The starting design is a 120-residue nanobody set against a RusA-like Holliday junction resolvase from Actinomycetes.

Target sequence: MTLLGVFPGPRAWTVQLPSGMELLNANQRLHWRVRSARTKLVRGEAASLARQQKIPTLGRAHIVGEYRPPDRRRRDVANLYPSFKAAIDGLVDAAVLEDDDDTHLVGPDMRLGQVAAGGQLVLHITELPKEGT

Starting nanobody: QVQLVESGGGMVQPGGSLRLSCAASGFTYEPPLSSWVRRAPGKGPEWVSYIINSSGTTIYADSVKGRFTISRDNAKNTLYLQMNSLKPEDTALYYCARLAFPNGTPYYYWGQGTQVTVSS

The two are predicted to dock like this:
Amino acid sequence: MTLLGVFPGPRAWTVQLPSGMELLNANQRLHWRVRSARTKLVRGEAASLARQQKIPTLGRAHIVGEYRPPDRRRRDVANLYPSFKAAIDGLVDAAVLEDDDDTHLVGPDMRLGQVAAGGQLVLHITELPKEGT
Amino acid sequence: QVQLVESGGGMVQPGGSLRLSCAASGFTYEPPLSSWVRRAPGKGPEWVSYIINSSGTTIYADSVKGRFTISRDNAKNTLYLQMNSLKPEDTALYYCARLAFPNGTPYYYWGQGTQVTVSS
Repeated sequence: MTLLGVFPGPRAWTVQLPSGMELLNANQRLHWRVRSARTKLVRGEAASLARQQKIPTLGRAHIVGEYRPPDRRRRDVANLYPSFKAAIDGLVDAAVLEDDDDTHLVGPDMRLGQVAAGGQLVLHITELPKEGT
Repeated sequence: QVQLVESGGGMVQPGGSLRLSCAASGFTYEPPLSSWVRRAPGKGPEWVSYIINSSGTTIYADSVKGRFTISRDNAKNTLYLQMNSLKPEDTALYYCARLAFPNGTPYYYWGQGTQVTVSS
């Protein structure tokens, strides 16, 4: 593919957390210790995976949050927001983002994906230019 | 099979306007990010603008900010670039590009490009 040689567009990465992880769901009432432990696990795993991939520090990013459910039952993906938030905090821990405010992050735009055994949280990360640069 | 077809290019005098279109077909789901990229004579490719499908958030290169407007028509799966106050330095081959994540890997789909020439 020689027409464009070197692609000039935004770089992108995918962070796929392990299937079967215990996740956070906004419609569950969990004991605070269980919620805290799941938060730390999701956050830590996202950070570890981002470091393994050597994802650089991005000035600004767009994130699509994909939940691959364990079955075909109807779900409101918005209930997975606490899980996506924990994973994004992991990206901040790994210095992929300086912060997750509006000047650094567009999203997460959440969607359901294909069925995956045990369920799976996935982040699709696209580098964007910083606003006003 | 995915196909992107750009149209609307042509010759225009400085200060004029053009509207580019990019018709998409063959996607099984809407790509989350769509963009315009240009290649001017003797220069490498330069991104021009991005639009994020879900939020409608638009982002522009400084060189075109305030003059160009990216938009889309969801029903027609078509991306637009309205170019106003055109300058000779806007002369380029303009490409439509769509970012998707097939098999969990980032991938750009490209069109063939449409030529814009701004000259007296």

Numbering runs sequentially along each chain, not by an antibody scheme. The binder's CDR3 lies along target residues P10 to T14 and reaches H124 and T126. CDR2 meets the target's H62, D109, L128 and P129, CDR1 touches its V64, and the framework covers its N-terminal loop. Every structure and binding outcome here comes from computation, not experiment.

## Candidate 1: S55->R

Problem: If S55->R is made in CDR2, does binding suffer?

Solution: No, predicted binding improves. Serine only grazes target V106, whereas arginine rests against it and forms a salt bridge with target D109, probably helped by its reach and positive charge. This candidate becomes the parent, the design on which further mutations are made.

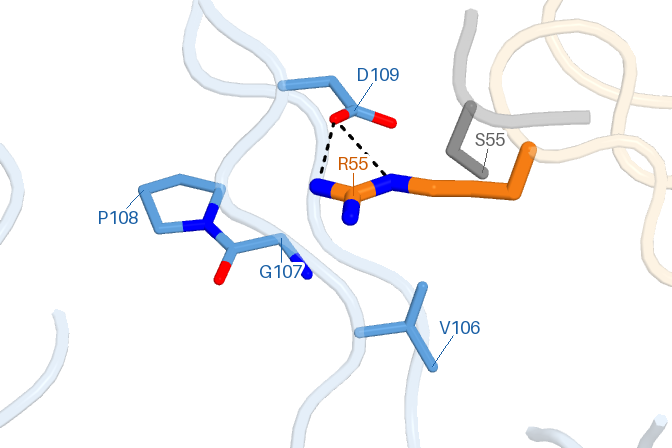
S55->R beside target V106 and D109, with the old side chain gray, the new one orange and target residues blue. These views use one predicted model apiece and draw its polar contacts as dashes; the text counts only contacts that most of the models share.

## Candidate 2: P106->G

Problem: Would you expect P106->G in CDR3 to destabilise the complex?

Solution: Yes, the modelled complex is less stable. Proline sits against target A12 and W13, while glycine merely brushes T14, and the binder shifts. Both lost packing and a floppier loop may contribute. The parent stays.

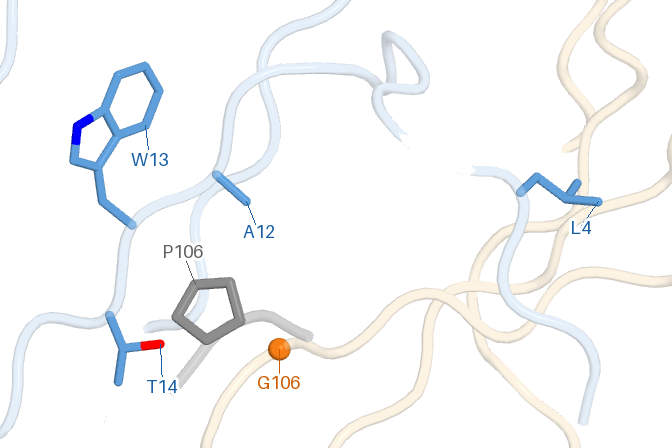
P106->G near target A12, W13 and T14.

## Candidate 3: Y107->T

Problem: What does Y107->T in CDR3 do to the strength of the complex?

Solution: Nothing notable is predicted. Tyrosine leans on target L3 and threonine finds no lasting partner, so that contact seems dispensable. The parent keeps Y107.

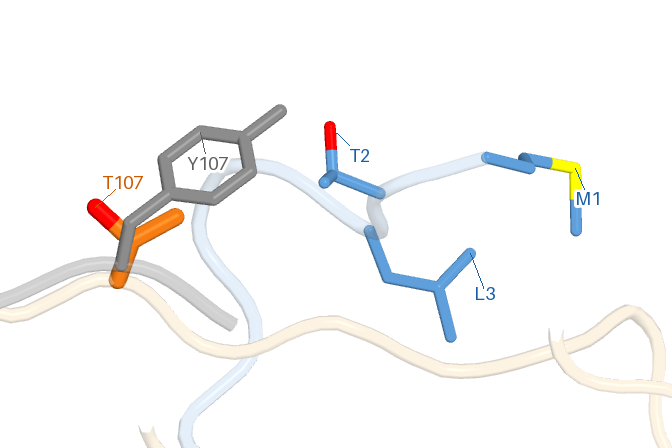
Y107->T near target M1, T2 and L3.

## Candidate 4: I52->W

Problem: If CDR2 takes I52->W, does binding suffer?

Solution: Yes, predicted binding suffers greatly. Tryptophan meets target H62 and L128 just as isoleucine does, but the binder moves and its R55 loses the salt bridge to target D109. The ring is probably too bulky here, and the parent is unchanged.

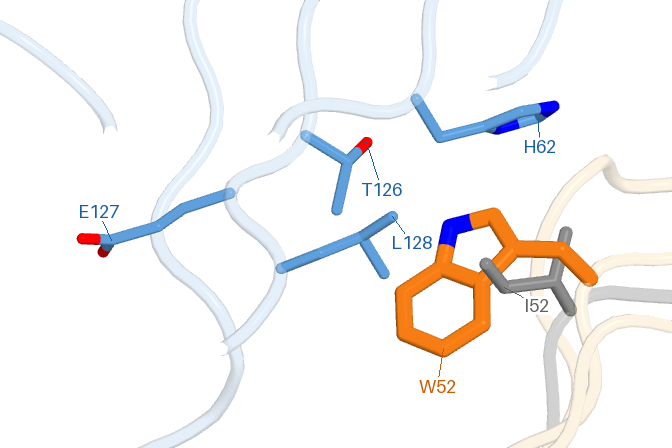
I52->W among target H62, T126 and L128.

## Candidate 5: Y29->F + N103->G + P106->I

Problem: Should Y29->F + N103->G + P106->I, spanning CDR1 and CDR3, destabilise the complex?

Solution: Yes, computed stability falls. Binder residue 29 loses touch with target R111. G103 gains a backbone hydrogen bond to target R68, which asparagine only skims, and I106 preserves proline's contacts with target A12 and W13. No single mutation can be blamed, and none is kept.

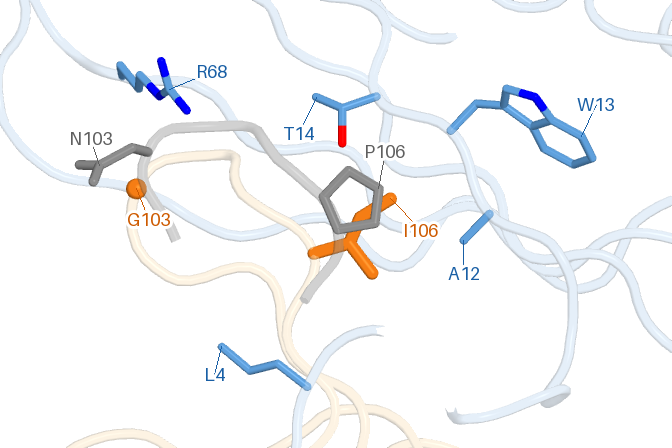
P106->I and N103->G near target A12, W13 and R68.

## Candidate 6: Y29->N + L99->T + F101->R

Problem: How does Y29->N + L99->T + F101->R, in CDR1 and CDR3, affect the strength of the complex?

Solution: It weakens the modelled complex sharply. The parent's Y29 touches target R111, its L99 meets target A12 and T126, and its F101 meets target A12 and H124. None of the replacements holds a contact, and the binder shifts. Lost hydrophobic packing is a plausible cause, though the three effects cannot be separated. The parent stands.

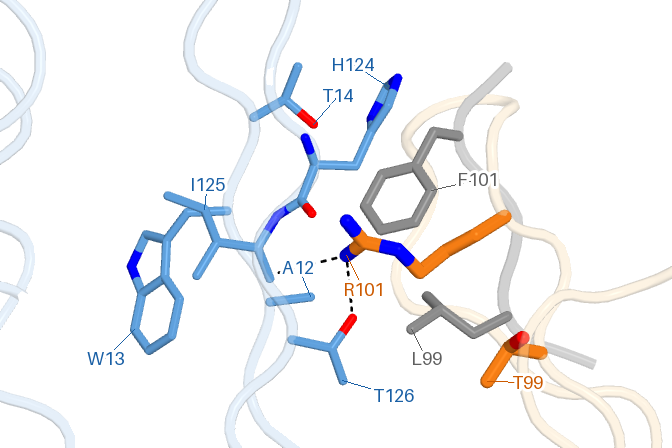
F101->R and L99->T near target A12, H124 and T126.

## Candidate 7: L33->F

Problem: Would binding suffer with L33->F in CDR1?

Solution: Yes, it is predicted to. Leucine lies against target P10, which phenylalanine leaves for H62, T126 and L128. Touching more residues need not mean fitting better, and the smaller side chain may suit this space. L33 remains.

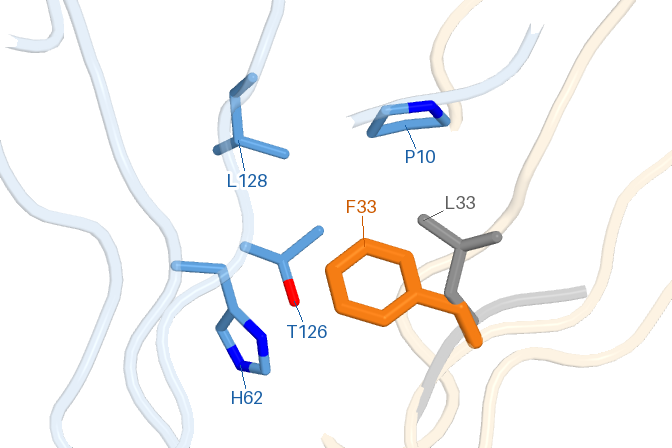
L33->F among target P10, H62, T126 and L128.

## Candidate 8: S54->K

Problem: Would you expect S54->K in CDR2 to destabilise the complex?

Solution: No, predicted stability stays about the same. Serine's hydrogen bond to target D109 gives way to lysine packing against that residue. No new salt bridge appears, so a nearby opposite charge does not guarantee a gain. The parent keeps S54.

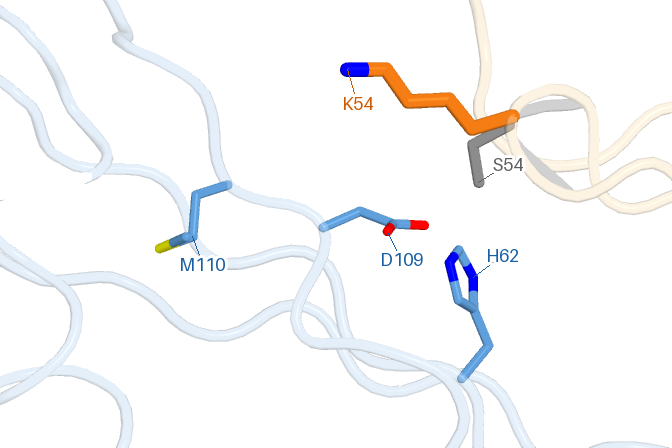
S54->K beside target H62 and D109.

## Candidate 9: T105->N

Problem: What does T105->N in CDR3 do to the strength of the complex?

Solution: Computed strength hardly changes. Both side chains only skim target T14, suggesting that neither contributes much. The mutation is not carried forward.

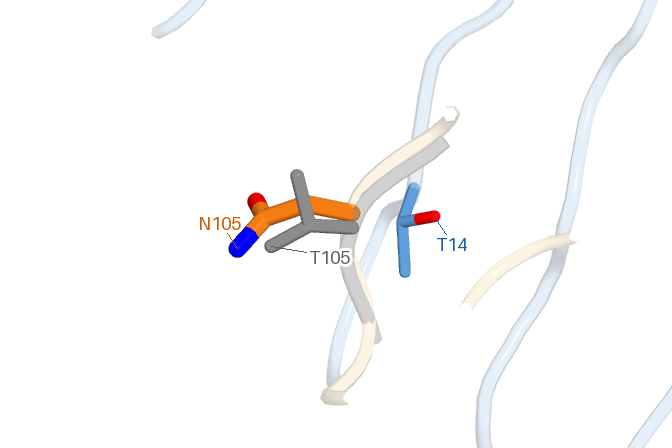
T105->N beside target T14.

## Candidate 10: G104->D

Problem: If G104->D is made in CDR3, does binding suffer?

Solution: No, predicted binding improves greatly. Glycine offers only a backbone hydrogen bond to target T14. Aspartate keeps it, nestles against the target's T14 and Q16, hydrogen-bonds to its Q16 and H124, and forms a salt bridge with its R68. A short acidic side chain appears well matched to this polar patch. This is the new parent.

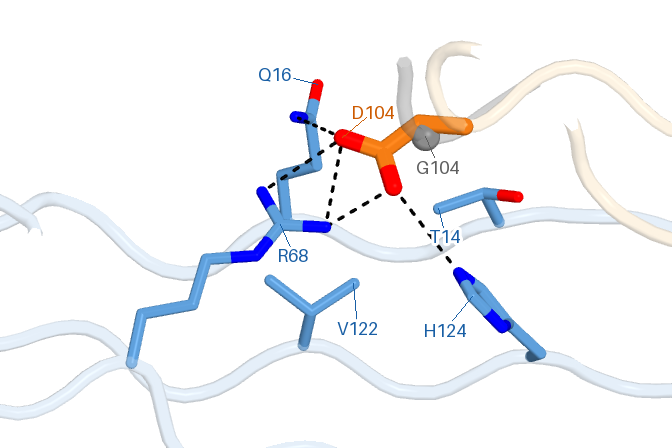
G104->D among target T14, Q16, R68 and H124.

## Candidate 11: R55->H + T57->V + F101->L

Problem: Is R55->H + T57->V + F101->L, across CDR2 and CDR3, likely to destabilise the complex?

Solution: Yes, the modelled complex is much less stable. H55 makes a hydrogen bond to target D109 in place of the salt bridge. V57 loses threonine's faint contact with target R60 and V106, and L101 keeps target H124 but gives up A12. The binder's D104 also loses its backbone bond to target T14. Any of these may contribute, and the parent stays.

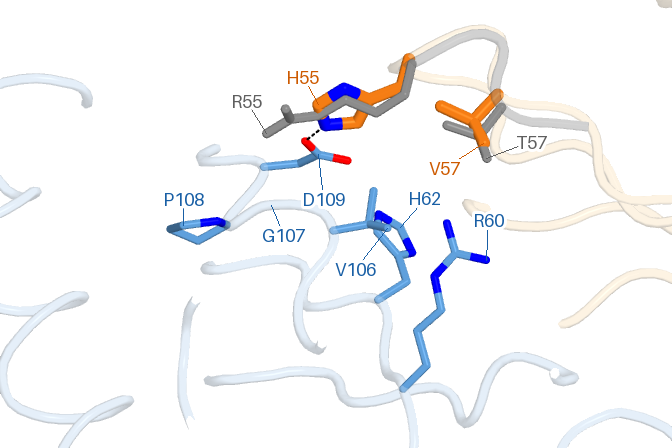
R55->H and T57->V near target R60, V106 and D109.

## Candidate 12: Y29->R + Y50->S + I59->V

Problem: What does Y29->R + Y50->S + I59->V, in CDR1 and CDR2, do to the strength of the complex?

Solution: It is predicted to strengthen it. R29 still lies against target R111, now an approach of like charges, and adds a salt bridge to target E66. S50 gives up most of tyrosine's contact with target P10 and P129, while V59 keeps target P129 but releases L128. The salt bridge may outweigh these costs, but the credit belongs to the set. All three enter the parent.

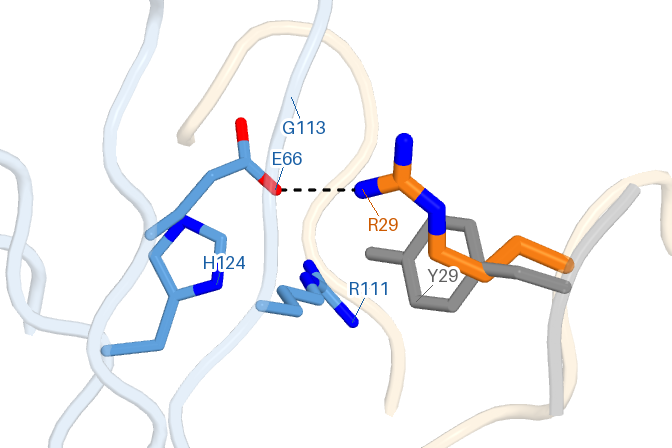
Y29->R near target E66 and R111.

## Candidate 13: R29->Y + R55->S + V59->I

Problem: If R29->Y + R55->S + V59->I restores three starting residues in CDR1 and CDR2, does binding suffer?

Solution: Yes, computed binding drops steeply. The salt bridges to target E66 and D109 vanish, as does the hydrogen bond from binder D104 to target H124. I59 regains target L128, apparently too little to compensate. The parent is retained.

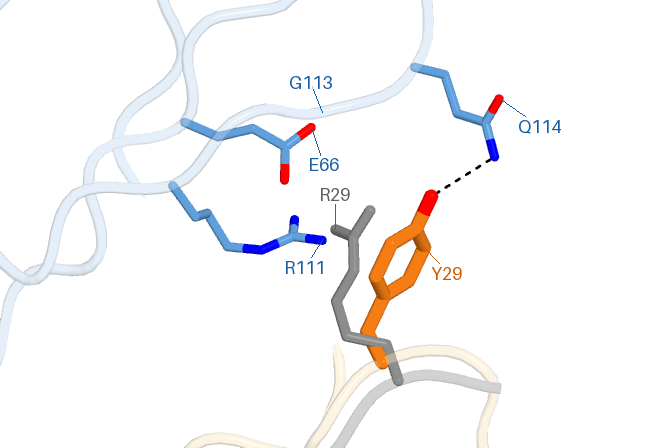
R29->Y near target E66 and R111.

## Candidate 14: I52->Y

Problem: Would you expect I52->Y in CDR2 to destabilise the complex?

Solution: Yes, a large loss of stability is predicted. Tyrosine keeps the target's H62 and L128, trades its V106 for T126, and hydrogen-bonds to its E127 backbone. Elsewhere, binder D104 loses packing with target T14 and its bond to target H124. As with tryptophan, a large ring here seems to disturb contacts elsewhere. I52 stays.

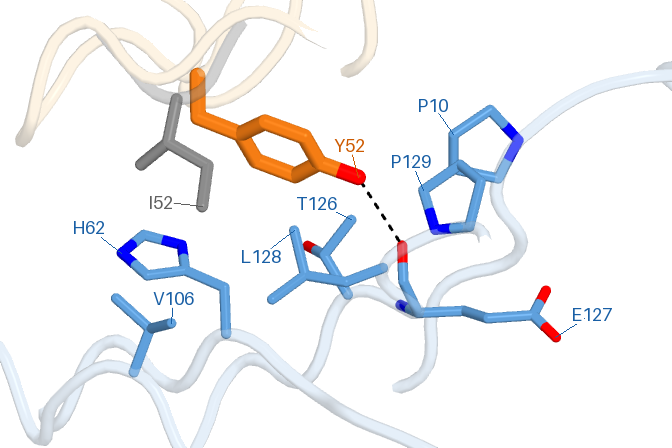
I52->Y among target H62, T126, E127 and L128.

## Candidate 15: A97->W

Problem: How does A97->W, at the base of CDR3, change the strength of the complex?

Solution: The modelled complex is far weaker. Alanine touches target F7, and tryptophan extends to G9 and P10 as well. The binder shifts, parting its R29 from target E66 and R111, and its L33 from target P10. The ring probably acts as a wedge, and the parent keeps alanine.

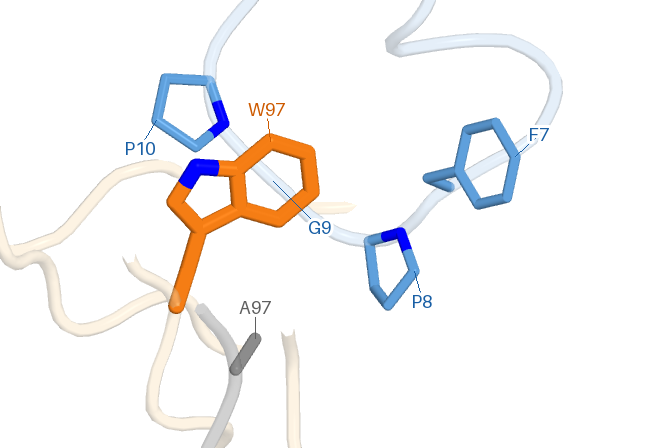
A97->W against target F7, P8, G9 and P10.

## Candidate 16: R55->S

Problem: If R55->S is made alone in CDR2, does binding suffer?

Solution: Yes, predicted binding weakens. Serine loses the salt bridge to target D109 and most contact with V106, and binder D104 loses its bond to target H124. The drop is smaller than in candidate 13, suggesting that the reversions at 29 and 59 together carry a further cost. R55 is kept.

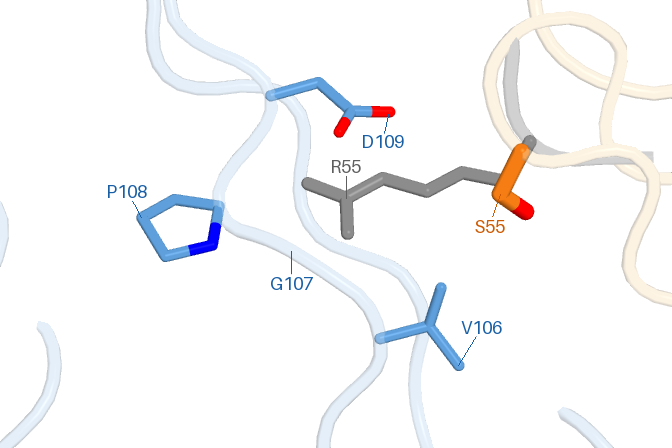
R55->S beside target V106 and D109.

## What the target asks of a binder

The best design overall is candidate 12, which carries Y29->R + Y50->S + S55->R + I59->V + G104->D. It is predicted to bind far better than the start, with a confidently modelled interface.

Final nanobody: QVQLVESGGGMVQPGGSLRLSCAASGFTREPPLSSWVRRAPGKGPEWVSSIINSRGTTVYADSVKGRFTISRDNAKNTLYLQMNSLKPEDTALYYCARLAFPNDTPYYYWGQGTQVTVSS

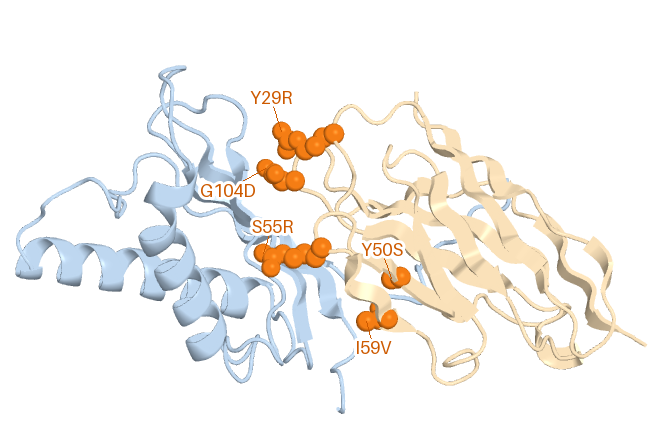
The whole final complex, with the target pale blue, the binder pale orange and side chains that differ from the start as orange spheres.

The predictions favor charged side chains that reach specific partners. Aspartate at binder position 104, facing target Q16, R68 and H124, gives the largest single gain. Arginine at 55, paired with target D109, is supported by both its addition and its removal. Arginine at 29 pairs with target E66, though its evidence comes only from combined mutations.

Around these, the predictions favor hydrophobic side chains of fitting size: binder I52 against target H62 and L128, binder L33 against target P10, a small alanine at 97 against target F7, and binder P106 against target A12 and W13. The binder's L99 and F101 also look worth keeping, although neither is tested alone. Its positions 54, 105 and 107 tolerate the substitutions tried.

The changes to avoid, by these predictions, are aromatic rings at binder positions 33, 52 and 97, glycine at 106, and mutations that gain local contacts at the expense of the salt bridges.